A phenylalanine on a helix of the D-alanyl carrier protein from Eubacteriales offers its ring to a nanobody (VHH), in a site that also holds aliphatic side chains, a serine and an arginine. Every effect described here comes from computed models, as does every structure, and none has been measured.

Target sequence: MEEQIIAMLGDICGADPGEIQPDTALFDEGILDSFGLVQLIVALEEAFGVALDPAELERAQMATPDAIAATVRAAQG

Starting nanobody: QVQLQESGGGLVQAGGSLRLSCAASGSSISDHIMGWYRQAPGKQRELLASISPEGSTFYADSVKDRFTISRDNAKNTVYLQINSLKPEDTAVYYCNSLEDDGYGPFTVYWGQGTQVTVSS

Structure prediction before any mutation:
């Protein structure tokens, strides 16, 4: 899951996946912004069959690939 | 608080074009991420296009050559030009606004939707 999320981030944000670690601070390092987040949510919903509501998400839930993976797993049930 | 109202939908023949508008009131959308979505009966809502405050755009692959998103911050309005329409494009079209203050949960506003019907 985490490797898929890192690949999505590379595609969406124009970042080198080799520069992204599971604990990389995506917002703080400027890799992910709100524009990229909208696209990432759609990609996650499609890839993992989940529903993610940006109005109910906290920044910490999307701040690292590990946090994103945990958020997706929680939405899967 | 932002209220969004879509307009410009209607019945159009295949191959035709429409220009959808999303007028915002209550607050400025100039620093918001704006998006256009659609939902056909029995299907999930899908993102079609998104535009950043700086004017960067994203398009879904299914529409990228036919749809164009733009914004006019002076009019507090976002547009979606939809060309070369197909019966498969028949859906309710929604705009949304994402506000990000950097601290809390993201704030998202949705419009009520405008119907686009494409006849063969």
């Amino acid at each position: 899951m985490e490797e898929q999320i890192i690949a999505m981030l590379g595609d969406i944000c124009g970042a080198d996946p080799g520069e992204i670690q599971p604990d990389t601070a995506l917002f703080d390092e400027g890799i992910l912004d709100s524009f990229g987040l909208v696209q990432l949510i759609v990609a996650l919903e499609e890839a993992f069959g989940v529903a993610l509501d940006p109005a109910e998400l906290e920044r910490a839930q999307m701040a690292t690939p590990d946090a994103i993976a945990a958020t997706v797993r929680a939405a899967q049930g | 608080q932002v209220q969004l109202q879509e307009s410009g939908g209607g019945l159009v023949q295949a191959g035709g074009s429409l220009r959808l508008s999303c007028a915002a009131s209550g607050s400025s959308i100039s620093d918001h991420i704006m998006g256009w979505y659609r939902q056909a009966p029995g299907k999930q809502r899908e993102l079609l296009a998104s535009i950043s405050p700086e004017g960067s755009t994203f398009y879904a692959d299914s529409v990228k050559d036919r749809f164009t998103i733009s914004r006019d911050n002076a009019k507090n309005t976002v547009y979606l030009q939809i060309n070369s329409l197909k019966p498969e494009d028949t859906a309710v079209y929604y705009c949304n606004s994402l506000e990000d203050d950097g601290y809390g949960p993201f704030t998202v506003y949705w419009g009520q939707g405008t119907q686009v019907t494409v006849s063969s």

Residues are numbered sequentially along each chain, with no antibody scheme. Mutations are always in the nanobody, and the parent is the best design so far.

In CDR3, D100 hydrogen-bonds to target S34 and forms a salt bridge with target R59. Does D100E cost anything in predicted binding? No, it holds about level, and the parent stays. E100 keeps the hydrogen bond but loses the bridge, and nanobody G102 and F106 also let go of that arginine. New contacts from nanobody I33 to target V38, and from P105 to target A55 and L57, may compensate.

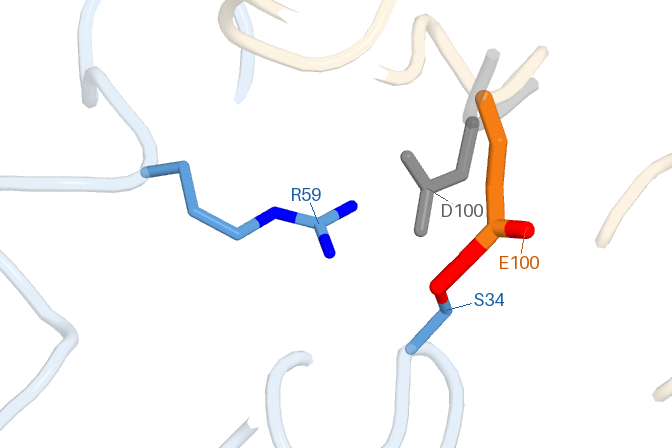
D100E beside target S34 and R59, with the old side chain gray, the new one orange and the target's residues blue. The close-ups each come from a single predicted structure, whose polar contacts are dashed; the text follows the consensus of the predictions, so the two can differ.

I33 in CDR1 rests against target S34 and F35, and S56 in CDR2 against target F35. True or false: I33V/S56K changes predicted binding very little. False; it improves, and this mutant becomes the parent. Both new residues keep the same partners, while nanobody F106 gains target F27. Valine may fit more comfortably, or lysine's long chain may cover the ring better, but the pair cannot be separated.

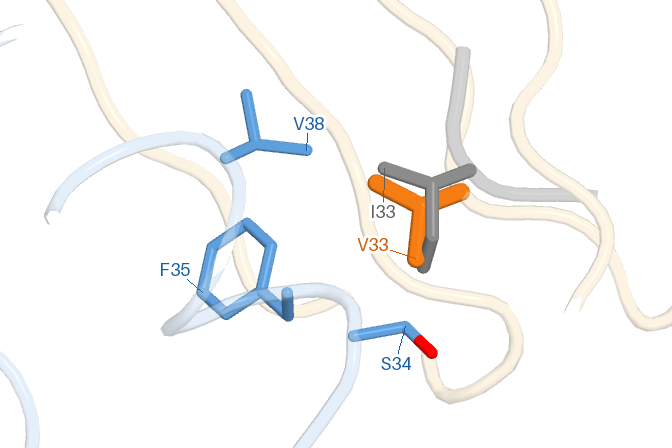
I33V with target S34, F35 and V38.

Within CDR3, E99 and T107 have no steady contacts, D100 binds target S34 and R59, and P105 grazes target A55, L57 and E58. Verdict on E99F/D100E/P105T/T107L? Predicted beneficial, and all four are carried forward. E100 keeps only the salt bridge, and the other three make no steady contact. Nanobody L98 now meets target S34, G104 replaces G102 in hydrogen bonding to target R59, and F106 trades target F27 for E58. The loop seems to settle differently, though D100E alone brought no gain earlier.

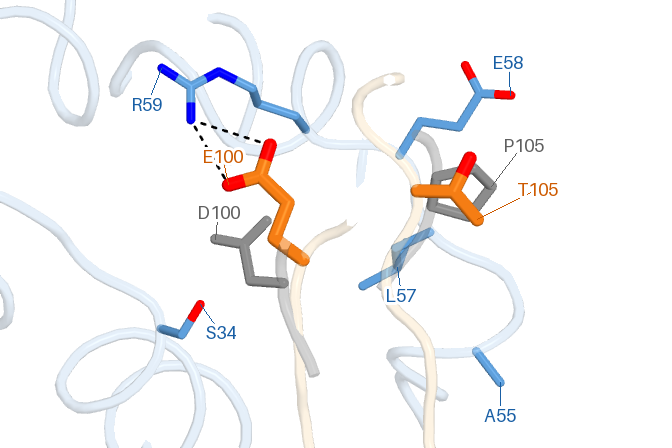
D100E and P105T with target S34, A55, L57, E58 and R59.

Nanobody V33, S52 and F58 all touch target F35, with V33 also on target S34 and F58 on target Q39. G104 bonds backbone to backbone with target R59. Is V33F/S52D/F58W/G104D predicted to be the better binder? No, it is predicted to be far worse, with no reliable placement on the target. Two larger rings and a charge may be too much around the target's phenylalanine, but there are no contacts to confirm this.

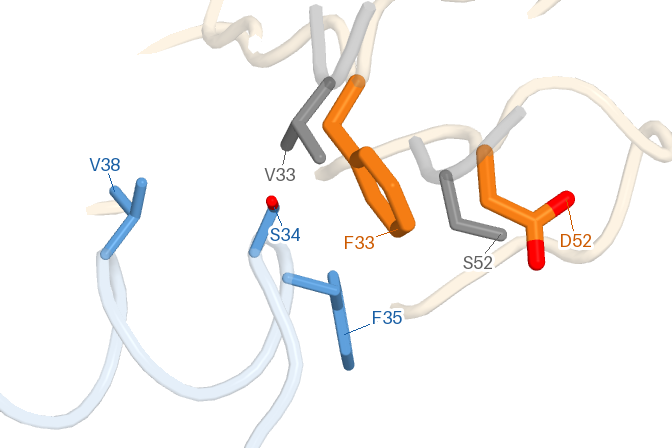
V33F and S52D with target S34, F35 and V38.

S50, S52 and F58 of CDR2 surround target F35, while F106 of CDR3 lies against target L37, L57, E58 and R59. Does S50I/S52P/F58Y/F106L cost any predicted binding? Yes, a great deal, and the parent stays. The model finds no convincing arrangement of the complex. Proline could distort CDR2 and leucine covers less surface than phenylalanine, though no single mutation can be blamed.

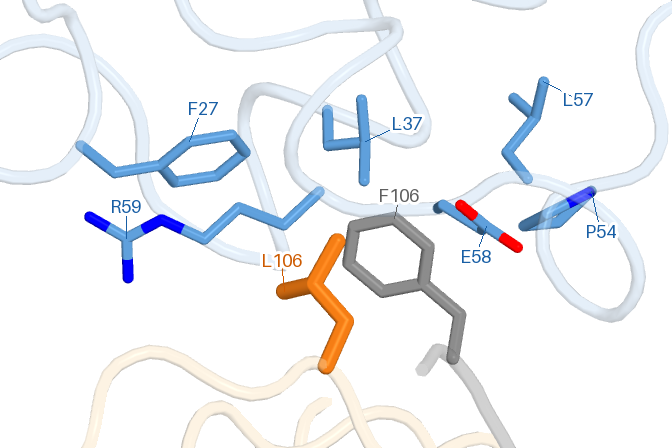
F106L with target F27, L37, P54, L57, E58 and R59.

I51 in CDR2 only brushes target F35, and E100 pairs with target R59. True or false: I51V/E100S leaves predicted binding much as it is. False; it deteriorates. V51 remains marginal, S100 offers the arginine a hydrogen bond in place of a salt bridge, and nanobody F106 shifts from target E58 to F27. The missing charge is the likeliest cause, although the valine may contribute.

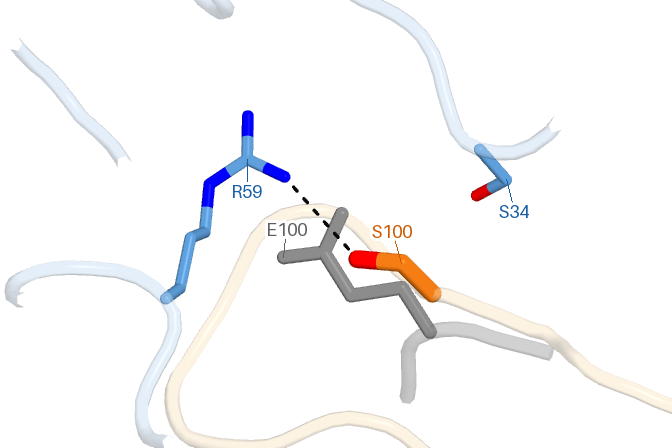
E100S with target S34 and R59.

Nanobody F58 spans target F35 and Q39, and F106 covers target L37 and L57 through R59. Verdict on F58N/F106W? Detrimental, by prediction. W106 keeps those partners and adds target F27, P54 and M62, but N58 retains only target Q39. Uncovering target F35 may outweigh the extra reach, or tryptophan may fit awkwardly. Touching more residues need not make a better design.

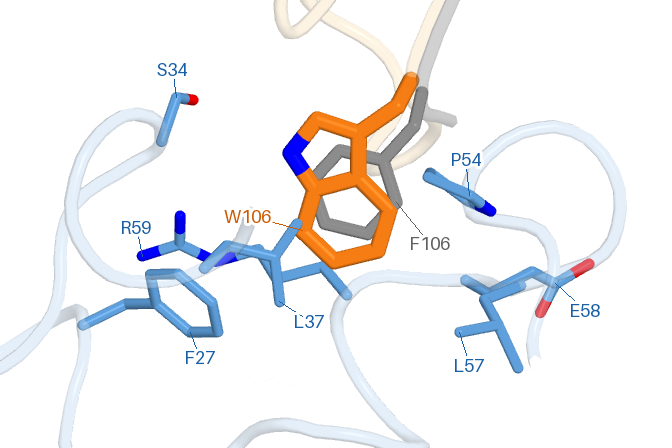
F106W with target F27, S34, L37, P54, L57, E58 and R59.

In the parent, F58 leans on target F35 and Q39, and G104 links to the backbone of target R59. Is F58Y/G104L predicted to bind better? No, worse. Both new residues preserve these interactions, and only nanobody F106's contact with target E58 disappears, which explains little. Tyrosine's hydroxyl may be unwelcome, or the loop may need glycine's flexibility.

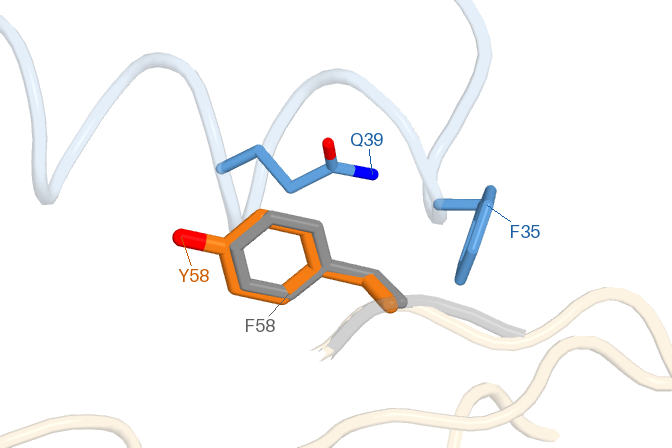
F58Y with target F35 and Q39.

S52 sits against target F35, and L98 in CDR3 against target S34 and P54. Does S52D/L98A carry a predicted cost? Yes, a large one, and no dependable binding geometry emerges. As in the earlier mutant containing S52D, a carboxylate may be poorly suited to a spot beside an aromatic ring. Trimming leucine to alanine could also leave a gap.

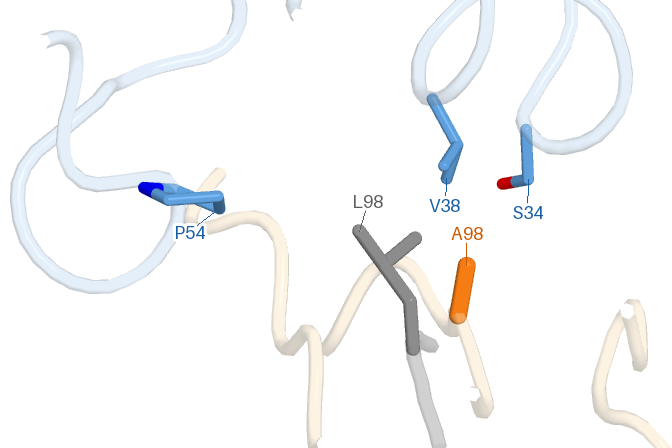
L98A with target S34, V38 and P54.

Nanobody F58 touches target F35 and Q39, L98 touches target S34 and P54, G104 bonds to target R59, and F106 covers the patch around target L57. True or false: F58G/L98F/G104S/F106M makes little predicted difference. False; it is far worse. F98 adds target L37 and V38, and nanobody S50 gains a hydrogen bond to target Q39. However, G58 hardly reaches the target, S104 loses the backbone bond, and M106 keeps only target L57 and E58. These losses probably dominate.

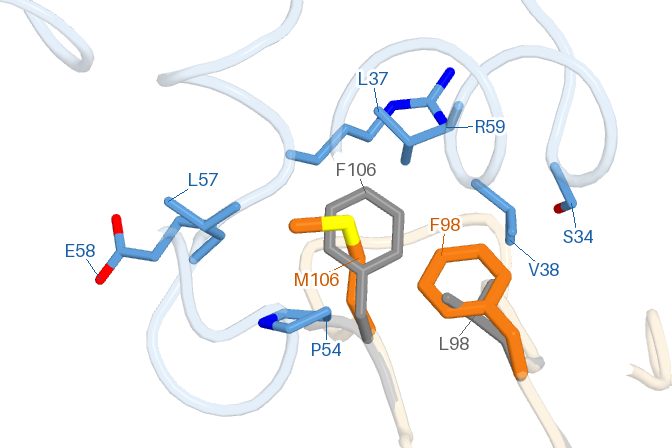
F106M and L98F with target S34, L37, V38, P54, L57, E58 and R59.

In the current parent, K56 both touches target F35 and forms a salt bridge with target D33, while F99 has no steady partner. Verdict on K56S/F99R? Predicted detrimental. S56 still meets the ring but cannot pair charges with the aspartate, and R99 finds no steady partner either. The lost bridge is a plausible reason, though an indirect effect from position 99 remains possible.

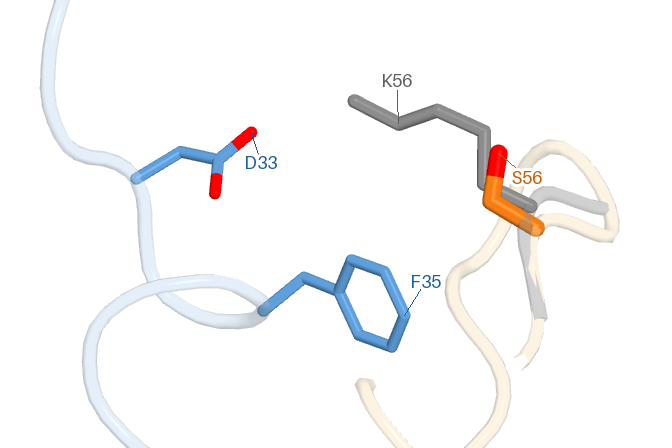
K56S with target D33 and F35.

V33 nestles against target S34 and F35, and G104 holds the backbone of target R59. Is V33L/G104S the better binder in the model? No, it is far worse. Yet L33 adds target V38, S104 keeps the backbone bond, and nanobody E100 and F106 both reach target F27. The contacts do not explain the drop; crowding at 33 or strain at 104 might.

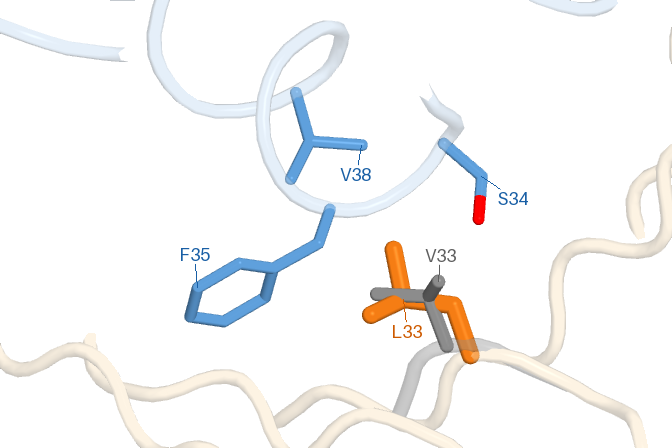
V33L with target S34, F35 and V38.

The small side chain of S50 lies against target F35. Does S50G cost anything in predicted binding? Yes, binding weakens. G50 scarcely reaches the ring. Since this mutation stands alone, the loss belongs to position 50, where serine probably fills a small space or steadies the strand.

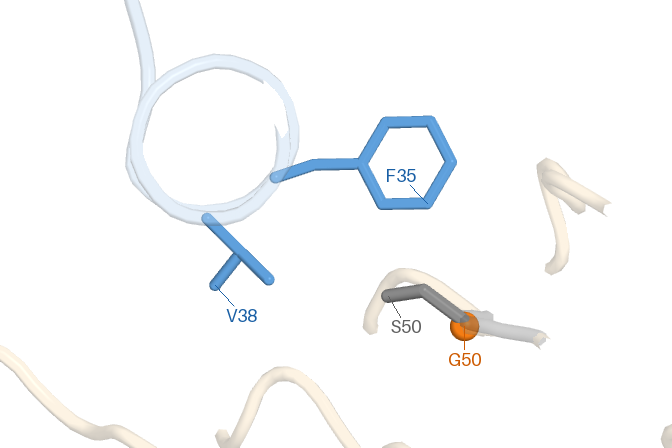
S50G with target F35 and V38.

Nanobody S50 and F58 flank target F35, while G104 and F106 both engage target R59. True or false: S50V/F58K/G104L/F106L has little effect on predicted binding. False; it falls sharply. V50 adds target V38 and K58 keeps the old partners, but L104 loses the backbone bond, L106 loses the arginine, and nanobody L98 leaves target P54. A loosened CDR3 is a likely contributor.

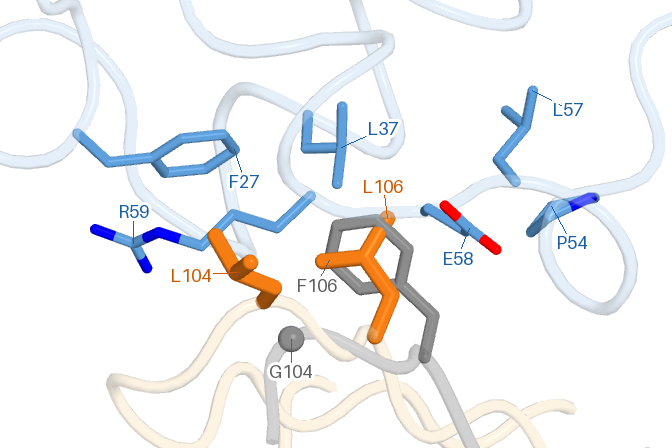
F106L and G104L with target F27, L37, P54, L57, E58 and R59.

The rings of nanobody F58 and F106 occupy separate patches, one at target F35 and Q39, the other around target L37 and L57. Verdict on F58N/F106M? Strongly detrimental in the prediction, which yields no trustworthy complex. F58N fared less badly alongside F106W, suggesting that a large aromatic at 106 supports the interface better than flexible methionine.

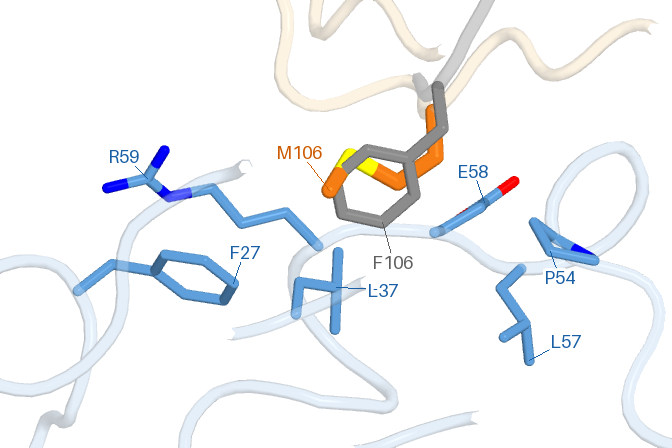
F106M with target F27, L37, P54, L57, E58 and R59.

V108 in CDR3 rests on target P54 and A55. Is V108A predicted to be the better binder? No, it is predicted to be far worse. Alanine still touches both, while nanobody L98 leaves target S34 and F106 gains target F27. Valine's two methyl groups probably fill this nonpolar contact more fully, and may also brace the loop.

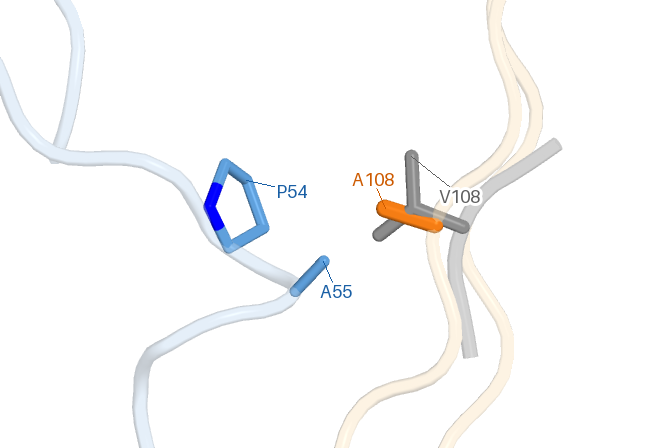
V108A with target P54 and A55.

V33 touches target S34 and F35, K56 pairs with target D33, and E100 and G104 both hold target R59. Does V33I/K56S/E100D/G104Y cost any predicted binding? Yes, heavily. S56 loses the salt bridge, the other three keep their interactions, and nanobody F106 swaps target E58 for F27. Three of these mutations restore starting residues, so undoing earlier gains may add to the cost of replacing glycine.

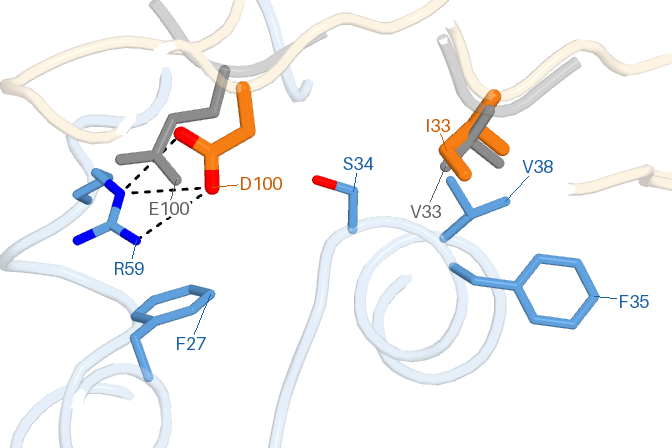
V33I and E100D with target F27, S34, F35, V38 and R59.

D101 in CDR3 has no steady contact with the target. True or false: D101T changes predicted binding very little. False; it improves, and the mutant becomes the parent. T101 makes no steady contact either, and nanobody L98 loses target S34, so the contacts do not account for the gain. Removing a negative charge near an acidic target may help, as might a change in the loop's preferred shape.

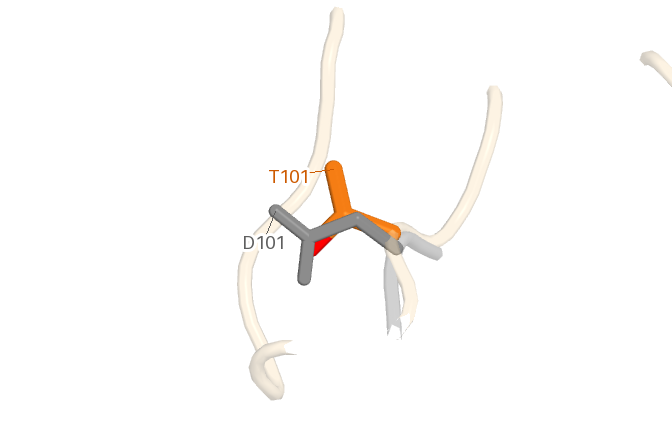
D101T, with no target residue close enough to be drawn.

The best design overall carries I33V/S56K/E99F/D100E/D101T/P105T/T107L. It is predicted to bind far better than the starting nanobody, and its interface is modelled with confidence.

Final nanobody: QVQLQESGGGLVQAGGSLRLSCAASGSSISDHVMGWYRQAPGKQRELLASISPEGKTFYADSVKDRFTISRDNAKNTVYLQINSLKPEDTAVYYCNSLFETGYGTFLVYWGQGTQVTVSS

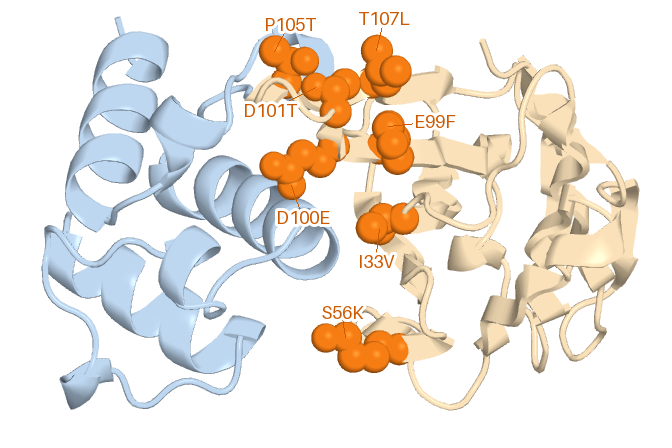
The whole final complex, with the target pale blue, the nanobody pale orange and side chains that differ from the start as orange spheres.

The predictions favor a close fit around target F35, supplied by a compact V33, small serines at 50 and 52, and the ring of F58, with K56 also reaching target D33. Framework L47 covers target V42, though it was never varied. In CDR3, they favor an acid at 100 for target R59, glycine at 104 against that arginine's backbone, and F106 on target L37, L57 and R59. They also favor aliphatic bulk from L98 on target P54 and from V108 on target P54 and A55, and threonine over aspartate at 101.

The predictions disfavor shrinking S50 or V108, each of which hurts on its own. Mutants with leucine or phenylalanine at 33, or any replacement at 52, 58, 98, 104 or 106, also fare worse, although those mutations always come with others. On this target, the models favor keeping the snug nonpolar contacts and both salt bridges over adding bulk to touch more residues.